The target is a YerC/YecD family TrpR-related protein from Atopobiaceae, possibly just one domain of it, and the binder is a 91-residue minibinder. All structures and binding outcomes here are model predictions, not measurements.

Target sequence: MAQASGDMTSRTGRRLCAALSMLGDADEARALLVDLCTPGELADLAQRLEVATLLSEGQSYVAVSAATGASSTTVSRVSKCLLHGAGGYKIVLGRLDERATSHPGGVAEAGLDQGAAAYPGENAAHRPSAEVAAR

Starting design: SGFTPQEEEENRKGEAIAEAHGLEALAEEFQRKLLEVKAAGASDADAIMQREFKEFLEELWQKSQAKGISDEDYEFILARPLNFEKAVVHA

Backbone model:
Amino acid sequence: MAQASGDMTSRTGRRLCAALSMLGDADEARALLVDLCTPGELADLAQRLEVATLLSEGQSYVAVSAATGASSTTVSRVSKCLLHGAGGYKIVLGRLDERATSHPGGVAEAGLDQGAAAYPGENAAHRPSAEVAAR
Amino acid sequence: SGFTPQEEEENRKGEAIAEAHGLEALAEEFQRKLLEVKAAGASDADAIMQREFKEFLEELWQKSQAKGISDEDYEFILARPLNFEKAVVHA
């Protein structure tokens, strides 16, 4: 079996991206993720997004590791993707922050300095002192 | 005060990979600086460590790219200094 996660420019990779782009709400996303993933795979994906979230908020790597339980290789992987990746974390975290700001009942973190898309995933250097995800 | 079994494996792999690519001195210098900052006991130690870690990350990335180091290898090279920083914070 080939490394199925390899080339996202392949026909099957493009088809996956298209399918993801067509999801209309959280319920549809949940259904697809449950069908595509084992429970462990889903937990891993959720953990990586939480690591990215906390890193983008400027928390130190030590604090992020403690809060999420993620291994140092997982934190390293997410940090690398935030800093030098394809921009996926920046896009999603920016949209999640905007959604929280637009829904007052769920605005607990809406006041975070997330609008800059955090220095680690934002090439504008809008937040130079909030290092790439660490202390 | 020690490393977990998972951290020990990350440390072992990270050390071997860093040595294979000639990056062990960069990681060791960062680790020495952390110990110096901790020993000094300054009230701004957290800010100093954050700045040092950011500078280390930037240099590690640049050298890794110049050497053509794979994503997986980079992740292990970085994991060991992170484990060390965690140990310093908890000490």

The binder rests mainly on its fourth helix, with support from the first and third. Its Phe53, Leu57 and Leu82 gather around target Tyr61, its Glu10 hydrogen-bonds to target Thr73, and its Asp71 and Glu75 form salt bridges with target Lys80. Every substitution is made in the binder, and each mutant is compared with the incumbent, the best design so far.

Problem. Binder Lys54, in the third helix, has no lasting contact with the target. What does K54M do?

Solution. Predicted affinity falls sharply. The methionine reaches target Leu83 and the binder shifts, but these contacts do not explain the loss.

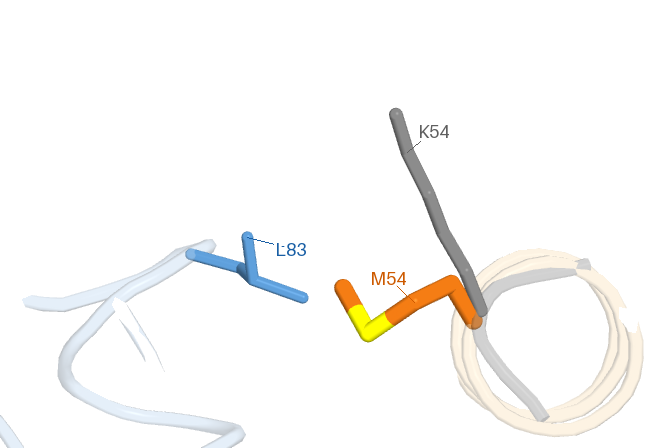
K54M near target Leu83, with the old binder laid onto the new pose; in close-ups the old side chain is gray, the new one orange and target residues blue. In every panel, a dashed line is a polar contact in that particular model; the text counts only contacts that most of the models share.

Problem. In the fourth helix, binder Ala79 lies against target Ser72 and Thr73, and binder Asn83 hydrogen-bonds to that serine. How does A79L with N83V fare?

Solution. Predicted affinity falls steeply, and no reliable pose emerges. Valine's side chain cannot hydrogen-bond and leucine may crowd the site, though the two effects cannot be separated.

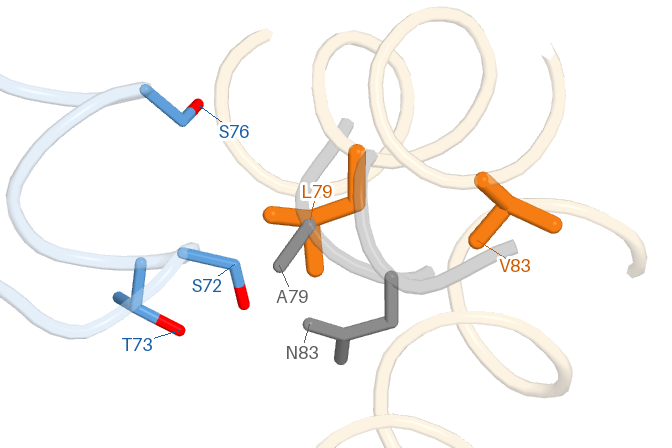
A79L and N83V with target Ser72, Thr73 and Ser76.

Problem. Binder Ala27, in the second helix, makes no stable target contact, while binder Leu57 rests on target Tyr61. What follows from A27V with L57R?

Solution. Predicted affinity rises, and this mutant becomes the incumbent. Binder Arg57 hydrogen-bonds to target Tyr61 and leans on target Leu83, while the new valine stays out of contact. Arginine's long stem and polar tip plausibly suit this mixed surface, although A27V may contribute.

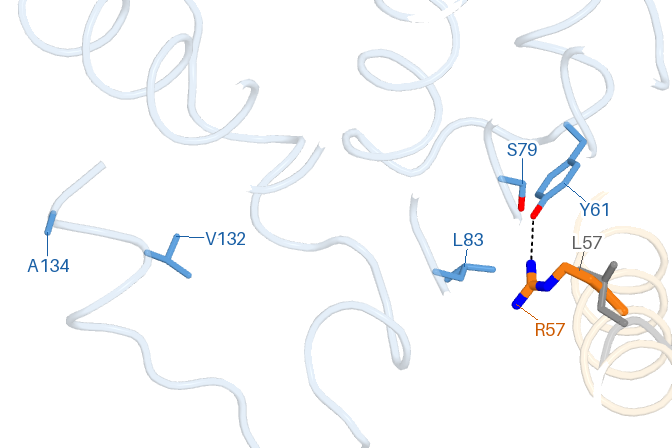
L57R with target Tyr61, Ser79 and Leu83.

Problem. Binder Arg57 now engages target Tyr61 and Leu83, and binder Ala79 still meets target Ser72 and Thr73. What happens with R57M and A79L?

Solution. The pair is rejected, as predicted affinity falls. Methionine touches target Tyr61 but loses the hydrogen bond and the contact with target Leu83. Leucine keeps alanine's partners, while binder Glu10 loses part of its hold on them. Either the missing polar tip or the added bulk could be responsible.

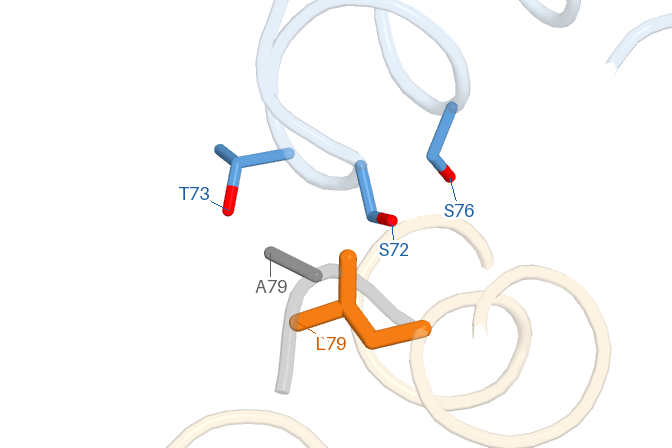
A79L with target Ser72, Thr73 and Ser76.

Problem. Binder Glu10 hydrogen-bonds to the backbone of target Ser72 and Thr73 and to the threonine's side chain. What if E10H is paired with R57H, replacing the arginine beside target Tyr61 and Leu83?

Solution. Predicted affinity falls a long way, with no trustworthy pose. Histidine probably reproduces neither glutamate's array of hydrogen bonds nor arginine's reach, but either loss could dominate.

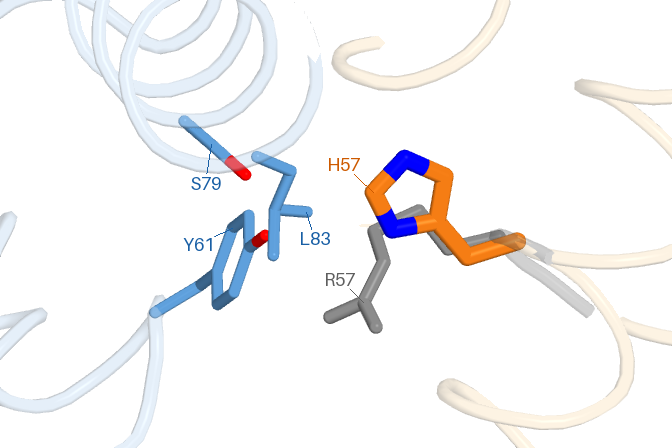
R57H with target Tyr61, Ser79 and Leu83, the mutant laid onto the incumbent's pose.

Problem. Binder Lys54 still lacks a regular partner. What does K54M do in the background of A27V and L57R?

Solution. Predicted affinity holds about level, and the incumbent stays. The methionine touches target Glu122, while binder Arg57 adds a salt bridge to that residue and a hydrogen bond to target Tyr119. Since K54M was costly earlier, its effect appears to depend on the surrounding design.

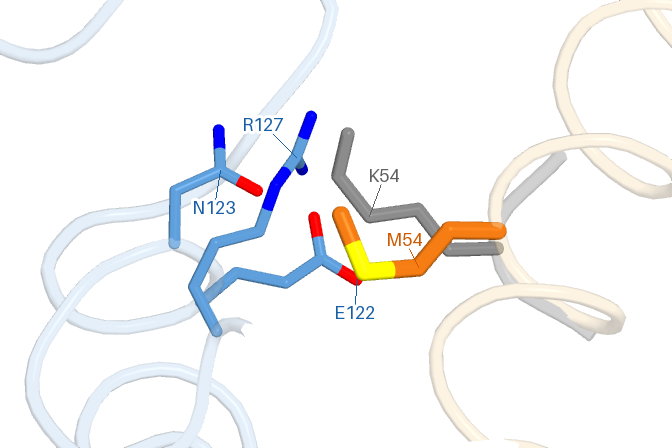
K54M with target Glu122, Asn123 and Arg127, the old binder laid onto the new pose.

Problem. In the third helix, binder Arg57 contacts target Tyr61 and Leu83, and binder Trp61 covers target Lys80 and His84. How does R57W with W61H fare?

Solution. A large fall in predicted affinity comes with an uncertain pose. A rigid indole may fit poorly where arginine could bend, and histidine offers less surface than tryptophan. Neither is tested alone.

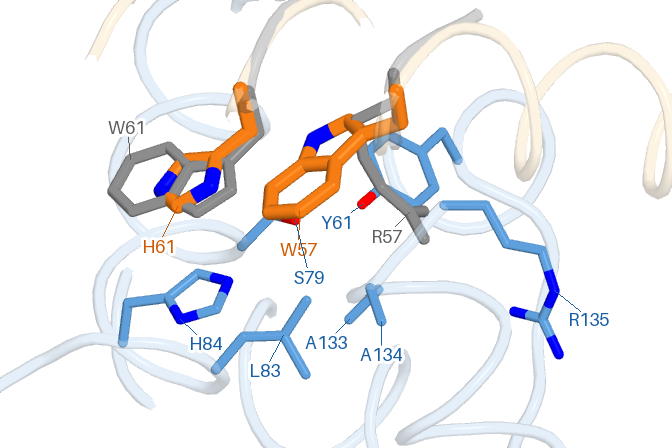
R57W and W61H with target Tyr61, Ser79, Leu83 and His84.

Problem. Binder Glu75 lies against target Ser76 and Arg77 and pairs its charge with target Lys80. What is the effect of E75S?

Solution. Predicted affinity hardly moves, so the incumbent remains. Serine only grazes target Thr73, Ser76 and Arg77, the pose shifts, and a few other contacts lapse. The salt bridge seems dispensable, perhaps because binder Asp71 also pairs with that lysine.

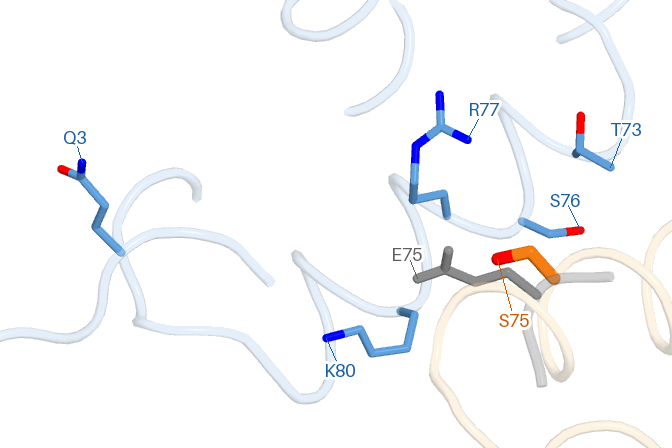
E75S with target Thr73, Ser76, Arg77 and Lys80.

Problem. Binder Asp71 forms a salt bridge with target Lys80, and binder Leu82 nestles among target Tyr61, Ser72 and Val75. What do D71P and L82R do together?

Solution. Predicted affinity falls heavily, and the binder cannot be placed reliably. Proline removes a charge and may disturb the helix, while arginine brings a charge into a largely nonpolar contact. Either could be enough.

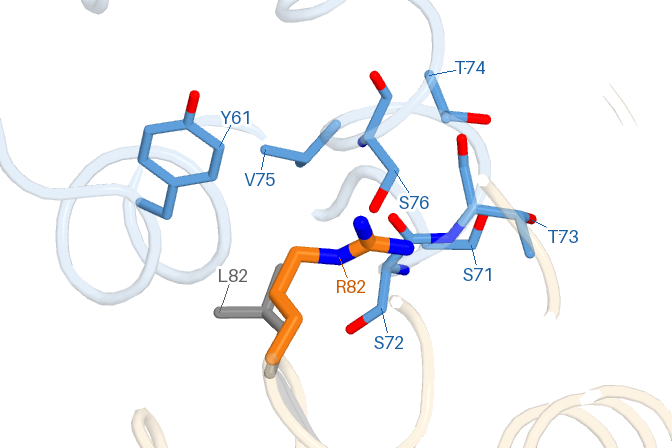
L82R with target Tyr61, Ser72 and Val75, the mutant laid onto the incumbent's pose.

Problem. Binder Gln50, in the third helix, touches target Ser60, and binder Glu75 meets target Ser76, Arg77 and Lys80. What comes of Q50N with E75L?

Solution. No dependable pose is found, and predicted affinity falls markedly. Because serine was tolerated at binder position 75, losing the charge is unlikely to be the whole cause. Leucine may suit the polar surroundings poorly, or asparagine may be too short.

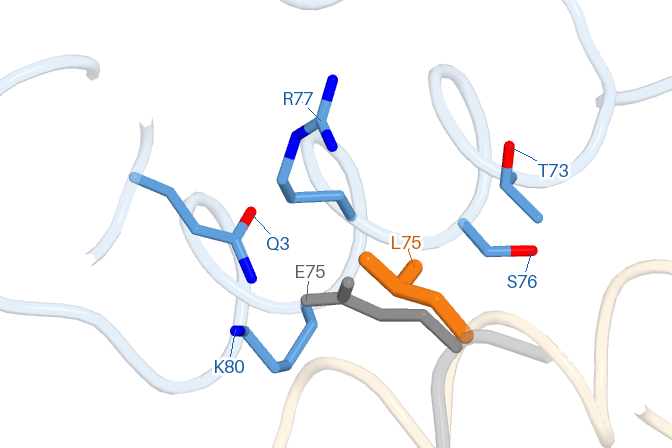
E75L with target Ser76, Arg77 and Lys80, the mutant laid onto the incumbent's pose.

Problem. Binder Lys54 remains without a persistent target contact. What about K54V?

Solution. Predicted affinity is essentially unchanged, and the substitution is not kept. Valine finds no lasting partner either, suggesting that this position contributes little in the incumbent.

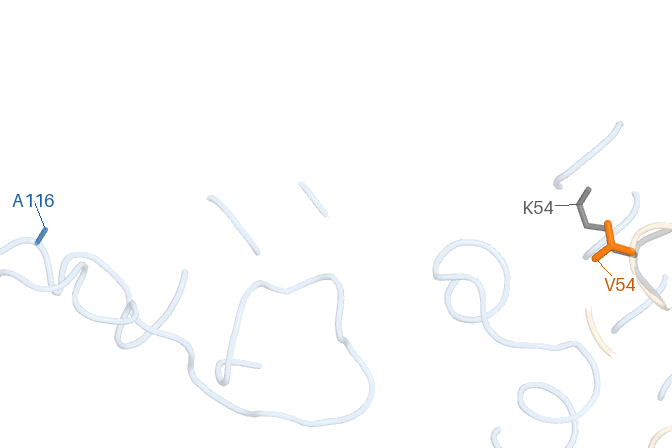
K54V with target Ala116.

Problem. Binder Glu10 hydrogen-bonds to target Ser72 and Thr73. Binder Lys86, in the fourth helix, touches target Val62 and hydrogen-bonds to target Ser65 and Ser72. How does E10R with K86R fare?

Solution. Predicted affinity falls sharply, leaving the pose unresolved. K86R preserves charge, whereas E10R turns a hydrogen-bond acceptor into a donor. That makes E10R the likelier cause, though it is not isolated.

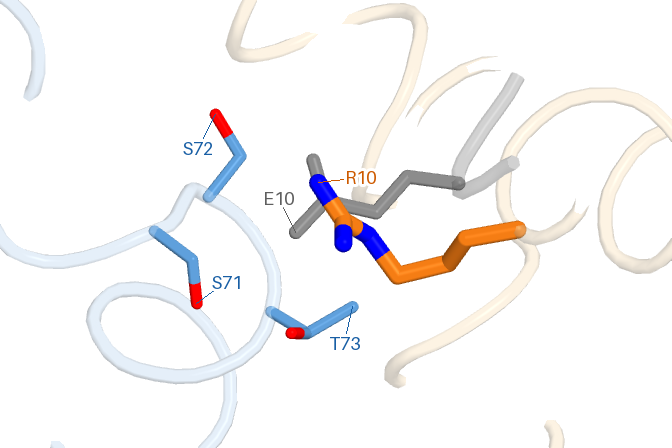
E10R with target Ser71, Ser72 and Thr73, the mutant laid onto the incumbent's pose.

Problem. Binder Phe76, in the fourth helix, rests against target Thr73. What does F76W do?

Solution. The mutant takes over as incumbent, for predicted affinity rises. Tryptophan keeps the same partner, the pose shifts, and binder Glu75 now also packs against target Lys80. The gain may reflect this reseating, but the contacts leave the cause open.

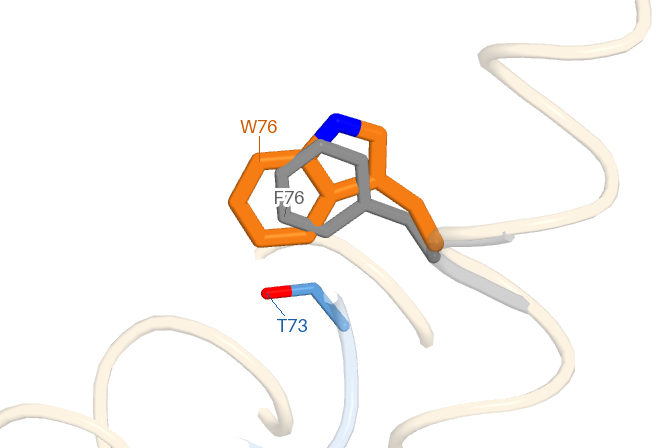
F76W with target Thr73, the old binder laid onto the new pose.

Problem. Binder Phe53 and Leu82 both press on target Tyr61, the leucine also touching target Ser72 and Val75. What results from F53A with L82W?

Solution. Predicted affinity falls far below the incumbent's, without a credible pose. Alanine probably leaves a gap beside the tyrosine, and tryptophan may overfill the leucine's place. Their separate costs are unknown.

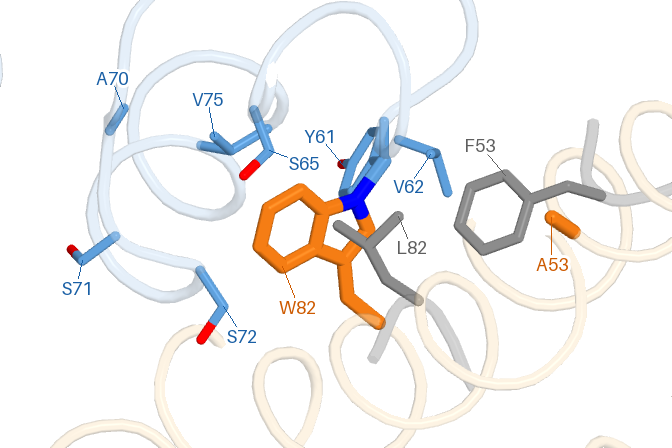
L82W and F53A with target Tyr61, Val62, Ser72 and Val75.

Problem. Binder Phe56, in the third helix, has no consistent target contact, and binder Glu85, in the fourth, lies against target Val62. What happens with F56L and E85M?

Solution. Predicted affinity rises, and both substitutions pass into the new incumbent. Methionine keeps the contact with target Val62, while the leucine stays uninvolved. As the pose shifts, binder Gln50 gains a hydrogen bond to the backbone of target Tyr61, and binder Lys86 trades packing on target Val62 for target Ser65. A nonpolar side chain plausibly suits valine better than an acid does, but F56L may share the credit.

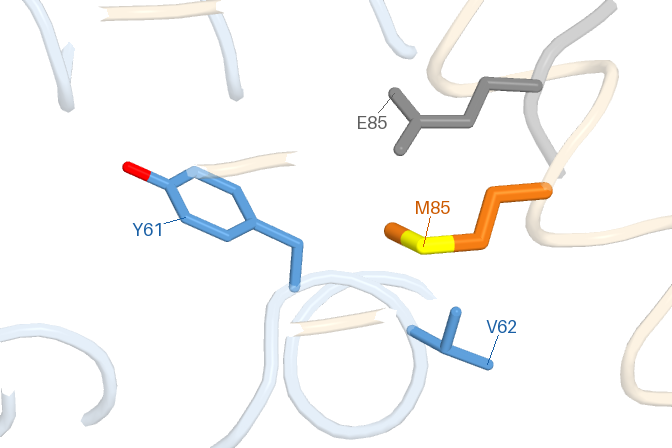
E85M with target Tyr61 and Val62.

Problem. Binder Gln6, in the first helix, touches target Ser71. What does Q6L change?

Solution. Predicted affinity stays about the same, and glutamine is retained. Leucine makes the same contact, so the amide appears unnecessary beside this loop.

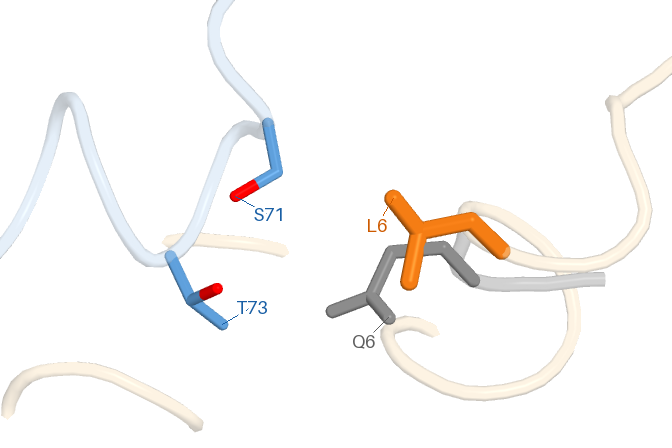
Q6L with target Ser71 and Thr73.

Problem. Binder Trp76 lies against target Thr73. How does W76T fare?

Solution. Little changes in predicted affinity, so tryptophan stays. Threonine makes no lasting contact, binder Gln6 leaves target Ser71, and binder Glu10 stops packing against target Thr73. Such tolerance argues against ring size alone explaining the earlier gain from F76W.

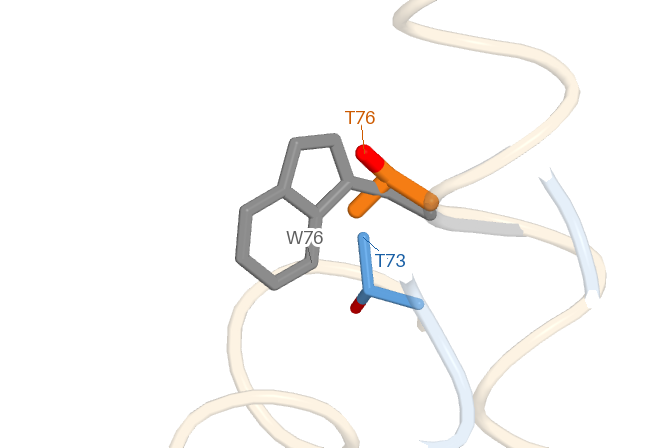
W76T with target Thr73.

The best design overall carries A27V, F56L, L57R, F76W and E85M. Its interface is modelled with confidence, and its predicted affinity is far above that of the starting design.

Final design: SGFTPQEEEENRKGEAIAEAHGLEALVEEFQRKLLEVKAAGASDADAIMQREFKELREELWQKSQAKGISDEDYEWILARPLNFMKAVVHA

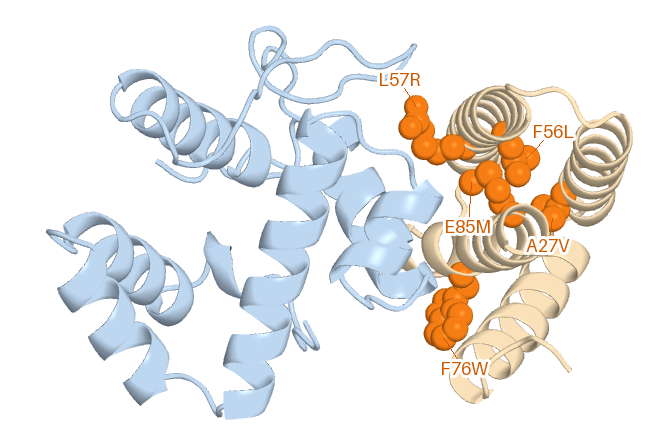
The final complex, with the target pale blue, the binder pale orange and side chains that differ from the start as orange spheres.

Against this target, the predictions favor nonpolar packing around its Tyr61, Val62 and Val75, supplied by the binder's aromatic Phe53, medium-sized Leu82, Met85 and Val89. They also favor a long, polar-tipped Arg57 in the binder, spanning target Tyr61 and Leu83. At target Ser72 and Thr73, the preferred arrangement is a small Ala79 from the binder with hydrogen bonds from its Glu10, Asn83 and Lys86. Binder Trp61 and Asp71 give target Lys80 a broad ring and an opposite charge. Most of these preferences come from paired substitutions or retained contacts, so individual assignments are tentative.

Binder positions 6, 75 and 76 allow some latitude, and position 54 does so depending on background. The predictions discourage replacing the acid at binder position 10 with histidine or arginine, enlarging 79, placing a ring at 57, or putting charge or extra bulk at 82.